# Nanobody variants against a DUF427 domain-containing protein

The target was a DUF427 domain-containing protein.

Target sequence: MPKAIWNGAVLAESDRTVVVENNHYFPADTINKEYFTDSNTHTTCPWKGVASYYSIEVDGQINKDAAWYYPSTKEKAKNIEGYVAFWKGVKVEA

Starting nanobody, numbered sequentially along the chain: QVQLVESGGGSVQAGGSLRLSCAASGRTSSIKAMAWFRQAPGKERENVAVIRLSDGSTYYAESVKGRFTISRDNAKNTVYLQMNSLKPEDTAVYYCAADRLSGWILIYPRNADYWGQGTQVTVSS

Structure prediction before any mutation:
């Protein structure tokens, strides 16, 4: 079962991840919300749309913009709309 | 430290319309998304619609698409649910909810930080 782990905390765990470009996208309902905060960072992918970001905080340590999601995807990425993916040292174990 | 107060519920005949309001007060700057949920007798509370307060983007449950519209007035910290073409199956207590994250996690009731008291909507055939 895929898990996203950082600084000893499980940030998300699901059998329902979608893999796109080698990133596991976790359904929105599977995140452990206590570790997440909103960020004002946005980036644009030409075929997925505009990504929004969360920062991760575990035990007072902050990993800024370590998670992203597409709240309104373009058509080819509808299967990951709202799903959360991770980078910046977050381990995703299958 | 956020209070949500729903209003606008009532009784209507099938095919009719109602508009619900949810006013937020307190530390409203912490709220990034708001939503409407409903609960019919004997059923689980279910999402109806979500709005992201940052950009106004919306999500709708399939059962209400094309009939219900969620909207906001950020100046008044108020969200609305315009319910058109009402059916008896729409009869429920409608709840306003709010959350500190902007993602679509407010689709799920366990992820709401704040709830209103609910307002009854009854649709007669």

All structures and binding outcomes here were computed predictions, not measurements.

## 1. W104L, I105V and R110T

Together, the CDR3 swaps W104L, I105V and R110T were predicted to diminish binding sharply. In the starting design, Trp104 lay against the target's Pro71 and hydrogen-bonded to its backbone. Ile105 touched target Ala28, Ile31 and Lys33, and Arg110 hydrogen-bonded to the backbone of target Asp29. The variant could not be placed reliably on the target. Each swap shortened a contacting side chain, which may have left the loop too little grip.

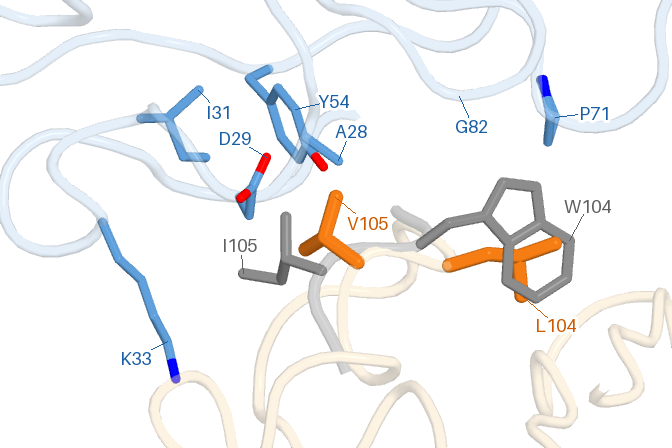
I105V and W104L laid onto the earlier pose near target Ala28, Ile31, Lys33 and Pro71, with old side chains gray, new ones orange and target residues blue. In every panel, a dashed line is a polar contact in that particular model; a bond that most other predictions lack is treated as absent in the text.

## 2. I105L, R110S and N111W

The combination of I105L, R110S and N111W was predicted to boost binding greatly, and it became the incumbent. Asn111 had offered only a backbone hydrogen bond to target Lys33. Trp111 kept that bond and settled against target Ile31, Lys33, Phe36 and Tyr54, a largely nonpolar surface suited to a broad aromatic ring.

The pose shifted. Leu105 sat against target Tyr54, Tyr69 and Gly82, away from the patch Ile105 had used, while Ser110 rested on target Asp29 without arginine's hydrogen bond. The nanobody's Lys32 also gained a salt bridge to target Asp38. This variant alone could not divide the credit among the swaps.

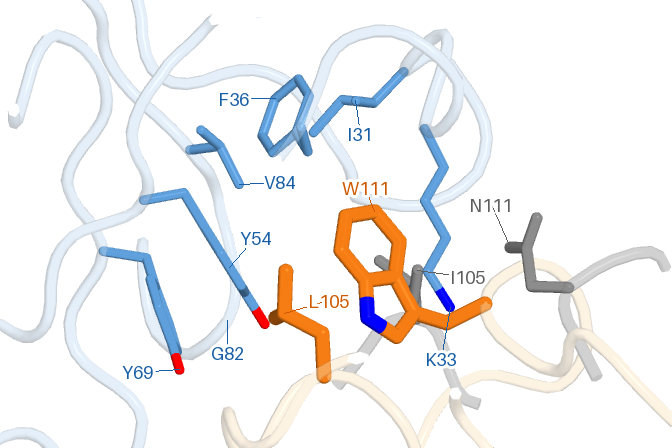
I105L and N111W among target Ile31, Lys33, Phe36, Tyr54, Tyr69 and Gly82.

## 3. K32R and W111N

Pairing K32R in CDR1 with W111N was predicted to diminish binding by a wide margin. Arg32 kept the positive charge but only grazed target Asp38, where lysine had formed a salt bridge. Asn111 retained the backbone bond to target Lys33 and gave up the ring's packing. The nanobody's Leu105 also lost touch with target Tyr54 and Tyr69, so the disturbance spread along the loop.

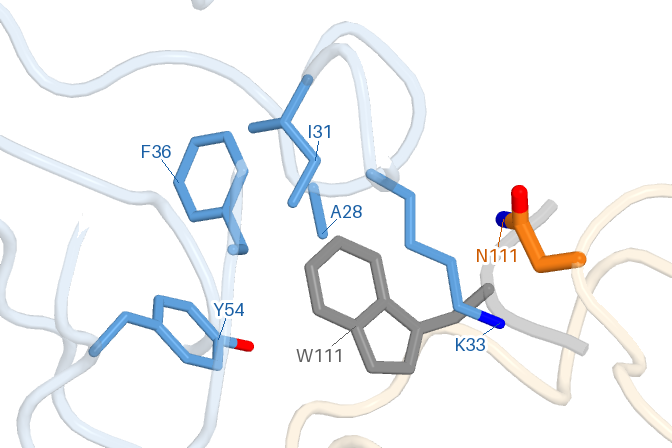
W111N beside target Ile31, Lys33, Phe36 and Tyr54.

## 4. G103M, Y108E and W111E

A variant carrying G103M, Y108E and W111E was predicted to diminish binding severely. In the incumbent, Gly103 skimmed target Asp38, Tyr54 and Tyr69. Tyr108 lay against target Ala28 and Gly82 and hydrogen-bonded to the backbone of Glu81. The swaps left no dependable pose. Replacing Tyr108 and Trp111 with acids probably cost packing and put negative charge near an already acidic surface, and methionine may have crowded the glycine's position.

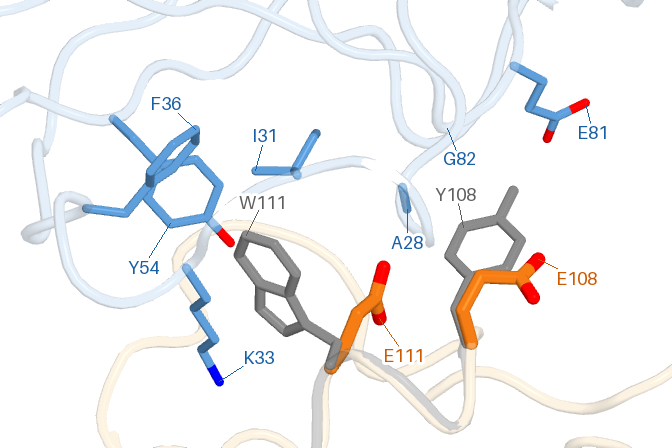
W111E and Y108E laid onto the earlier pose near target Ala28, Ile31, Phe36, Tyr54 and Glu81.

## 5. W111N

On its own, W111N was predicted to diminish binding greatly. The backbone bond to target Lys33 survived, but the packing against target Ile31, Lys33, Phe36 and Tyr54 disappeared. The nanobody's Lys32 and Leu101 lost their contacts with target Asp38, while some from the starting design returned, including its Arg52 against target Pro71. This isolated the tryptophan's importance and suggested that its ring both covered a nonpolar patch and held the loop in the shifted pose.

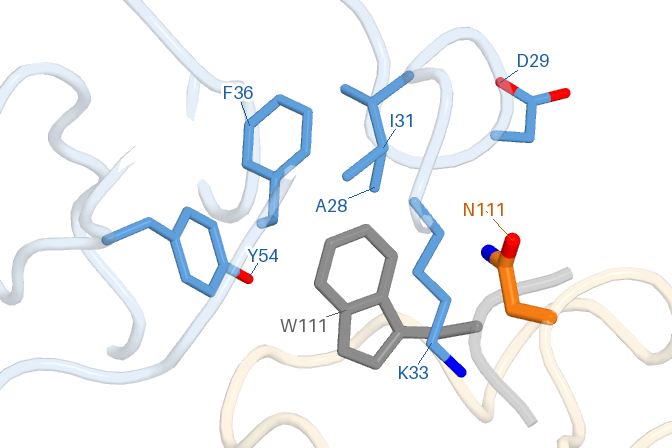
W111N with target Ala28, Ile31, Lys33, Phe36 and Tyr54.

## 6. Y108V, S110D and D113L

Binding was predicted to diminish steeply with Y108V, S110D and D113L. Val108 still reached target Ala28 but lacked tyrosine's contacts with Glu81 and Gly82. Asp110 stayed against target Asp29, now bringing like charges together. Leu113 had no lasting contact, whereas Asp113 had formed a salt bridge with target Lys33. Any of these could have contributed, and new contacts around target Tyr69, Pro71 and Ser72 did not compensate.

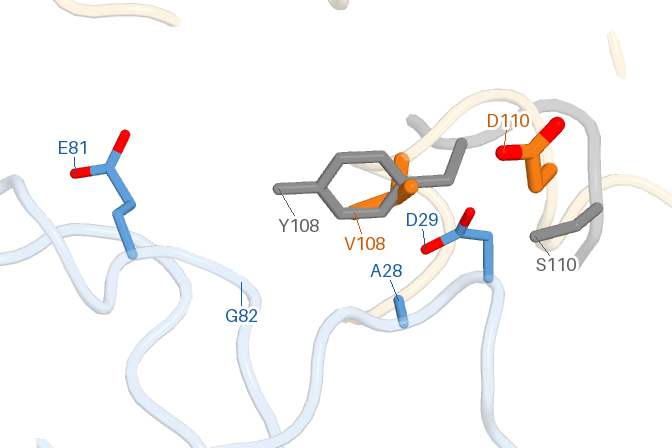
Y108V and S110D near target Ala28, Asp29, Glu81 and Gly82.

## 7. S30I, T58A and W111N

S30I in CDR1, T58A in CDR2 and W111N were together predicted to diminish binding substantially. Nanobody positions 30 and 58 made no persistent target contact before or after. Asn111 again kept only the backbone bond to target Lys33, and the salt bridge from the nanobody's Lys32 to target Asp38 broke. Given variant 5, losing the tryptophan was probably enough to explain the result.

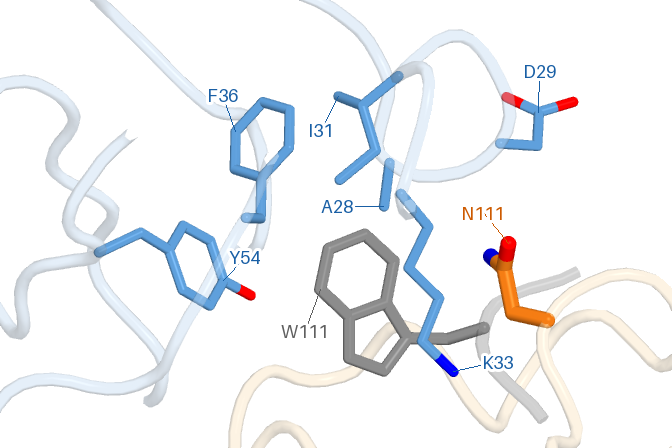
W111N in front of target Ile31, Lys33, Phe36 and Tyr54.

## 8. L105D

The single swap L105D was predicted to diminish binding drastically. Leu105 had nestled against target Tyr54, Tyr69 and Gly82, and with aspartate there the complex had no trustworthy pose. Burying a carboxylate against aromatic rings means stripping away its water without supplying a countercharge, which likely made it a poor fit.

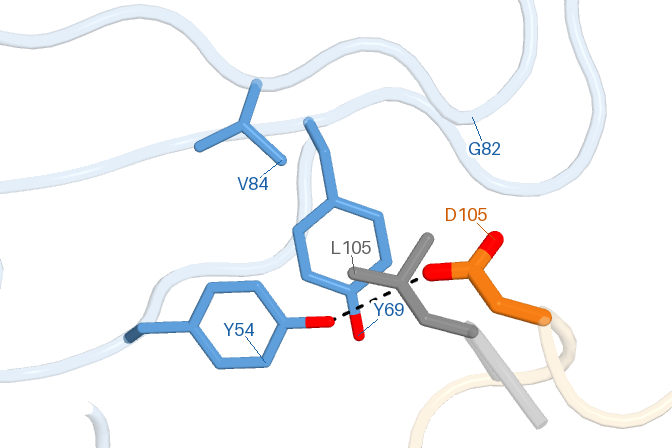
L105D near target Tyr54, Tyr69, Gly82 and Val84.

## 9. S102T and W111D

With S102T and W111D, binding was predicted to diminish heavily. Ser102 had hydrogen-bonded to target Asp38 through both backbone and side chain, and Trp111 had covered the patch around target Ile31 and Phe36. No reliable pose emerged. A small, charged aspartate was an unlikely substitute for the ring. Threonine kept a hydroxyl, and its own effect could not be separated.

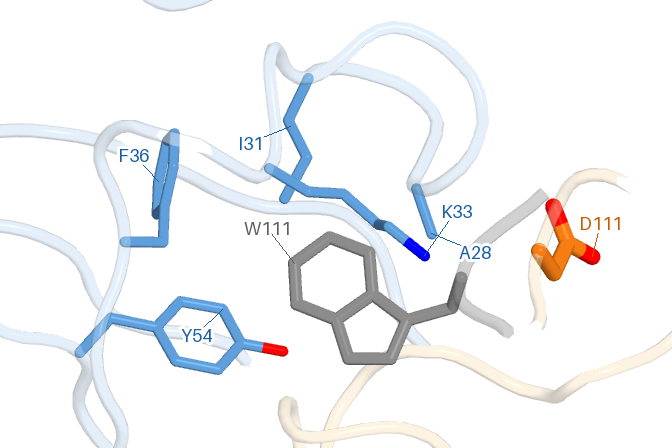
W111D near target Ile31, Lys33, Phe36 and Tyr54.

## 10. S102V, L105I and W111N

The set S102V, L105I and W111N was predicted to diminish binding markedly. The variant could not be positioned with confidence, so its contacts were unknown. Valine lacked the hydroxyl that Ser102 had offered target Asp38, isoleucine reshaped the side chain facing target Tyr54 and Tyr69, and asparagine removed the ring at 111. W111N alone had still allowed a pose, hinting that the other swaps added to the loss.

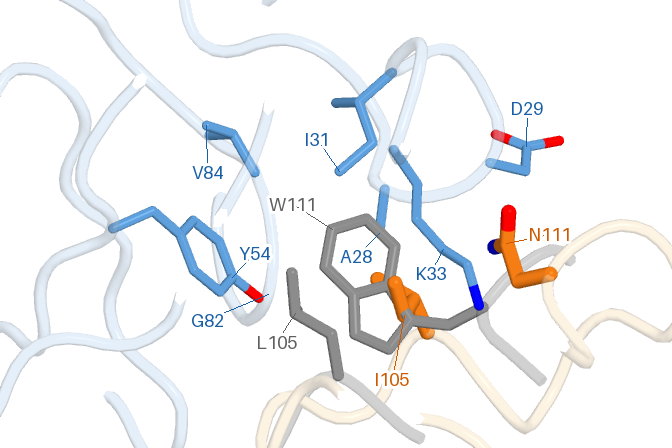
W111N and L105I near target Ile31, Lys33, Tyr54 and Gly82.

## 11. I107R

I107R was predicted to boost binding, and this variant took over as the incumbent. Ile107 had made no steady contact with the target. Arg107 hydrogen-bonded to the backbone of target Pro71 and formed a salt bridge with target Glu81. The gain probably came from a longer side chain with a hydrogen-bond donor reaching these loops, which extended the interface without sacrificing existing contacts.

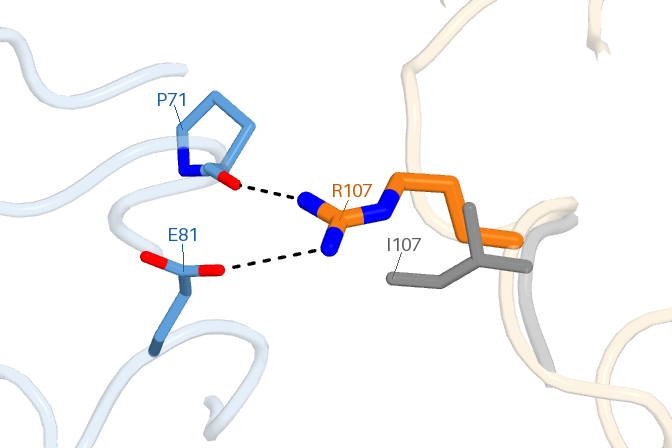
I107R with target Pro71 and Glu81.

## 12. L105I

Made alone, L105I was predicted to diminish binding strongly. Ile105 still met target Tyr54 and Tyr69 but no longer touched Gly82. Leucine and isoleucine are equal in size and similarly nonpolar, but isoleucine branches closer to the backbone. The large loss suggested that this site depended on shape as well as hydrophobicity.

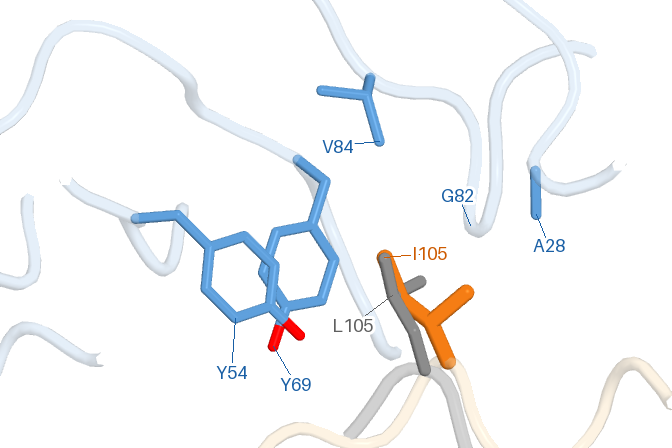
L105I beside target Tyr54, Tyr69, Gly82 and Val84.

## 13. R100N

Binding was predicted to diminish with R100N, though less than with the preceding swap. Arg100 had hydrogen-bonded to the backbone of target Lys33 and Phe36, while Asn100 merely brushed target Asp38. Asparagine was probably too short to reach the same backbone groups. A new hydrogen bond from the nanobody's Trp111 to the backbone of target Ala28 did not make up the difference.

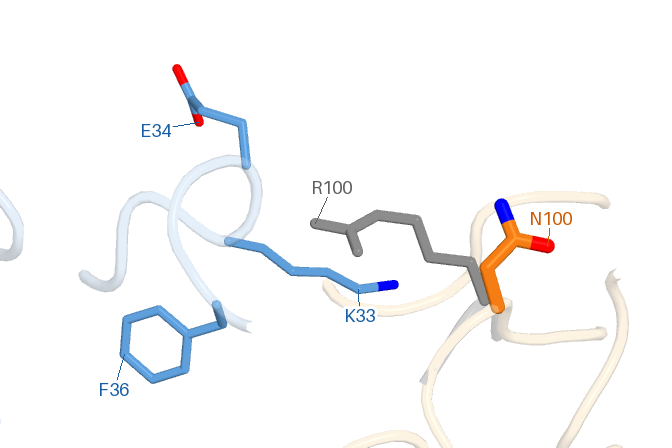
R100N near target Lys33, Glu34 and Phe36.

## 14. R52Q and P109E

R52Q in CDR2 and P109E in CDR3 were jointly predicted to boost binding, making this variant the incumbent. Neither position held a steady target contact before or after. The only addition was a backbone hydrogen bond from the nanobody's Ser102 to target Tyr54. Removing the proline might have let the loop settle differently, but the contacts did not clearly explain the gain, and neither swap was tried alone.

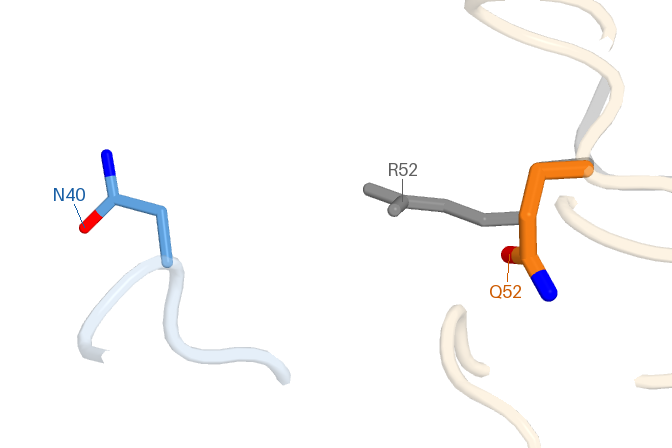
R52Q with target Asn40.

## 15. L101H, G103A and S110D

Combined, L101H, G103A and S110D were predicted to diminish binding greatly. Leu101 had been wedged among target Lys33, Phe36, Thr37, Asp38 and Tyr54, Gly103 had lightly touched target Tyr54 and Tyr69, and Ser110 had rested on target Asp29. The variant yielded no credible pose. A polar histidine in leucine's place, an added methyl beside the tyrosines and an acid next to Asp29 were all plausible causes.

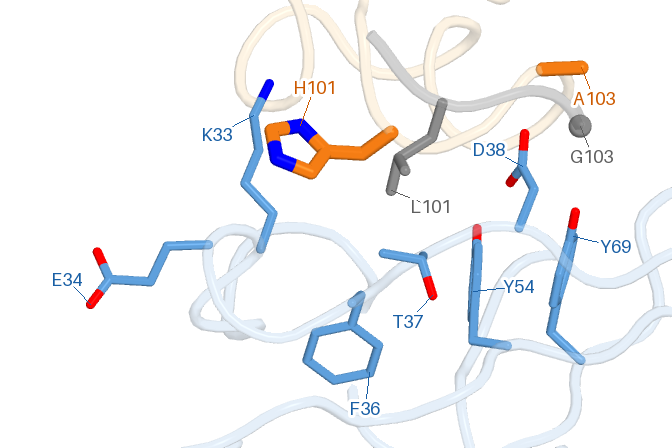
L101H and G103A near target Lys33, Phe36, Thr37, Asp38, Tyr54 and Tyr69.

## 16. R107Y

R107Y was predicted to leave binding essentially unchanged, so the incumbent kept Arg107. Tyr107 preserved the hydrogen bond to the backbone of target Pro71 and traded the salt bridge with Glu81 for packing against Pro71 and Gly82. Positive charge therefore seemed dispensable here, provided the side chain could reach the target and make other contacts.

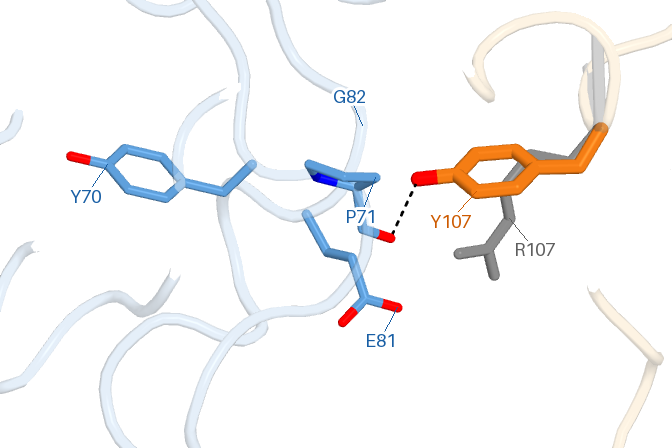
R107Y near target Tyr70, Pro71, Glu81 and Gly82.

## The final design and what the target wants

The best design overall was variant 14, which carried R52Q, I105L, I107R, P109E, R110S and N111W. It had a confidently modelled interface and was predicted to bind far better than the start.

Final sequence: QVQLVESGGGSVQAGGSLRLSCAASGRTSSIKAMAWFRQAPGKERENVAVIQLSDGSTYYAESVKGRFTISRDNAKNTVYLQMNSLKPEDTAVYYCAADRLSGWLLRYESWADYWGQGTQVTVSS

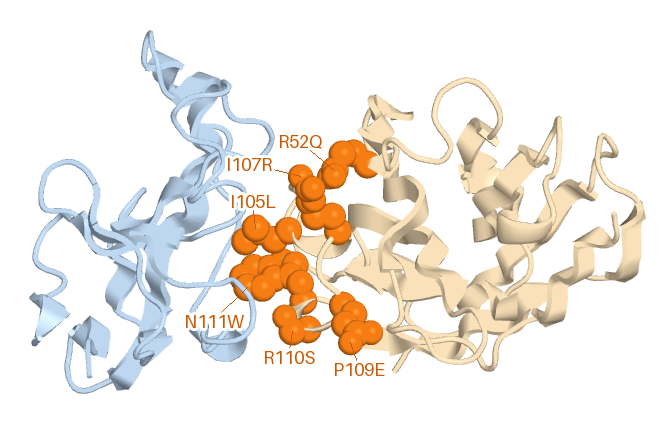
The whole final complex, with the target pale blue, the nanobody pale orange and side chains that differ from the start as orange spheres.

The predictions favored an interface carried by CDR3, with nonpolar side chains at its center. Single swaps gave the clearest support to tryptophan at 111, covering target Ile31, Lys33, Phe36 and Tyr54, and to leucine at 105, against target Tyr54, Tyr69 and Gly82. Long hydrogen-bond donors were favored around them: arginine at 100 for the backbone of target Lys33 and Phe36, and arginine or tyrosine at 107 for that of Pro71.

Other nanobody residues were changed only in combination or not at all, so their support was weaker. Leu101, Trp104 and Tyr108 supplied packing, Lys32 and Ser102 engaged target Asp38, and Asp99 and Asp113 paired with target Lys33. Gly103 and Ser110 stayed small and uncharged.

The predictions argued against small or acidic residues at 111, aspartate or isoleucine at 105, and shortening Arg100 to asparagine. Less directly, they disfavored acids at 108 and 110, close to target Glu81 and Asp29, and added bulk at 103.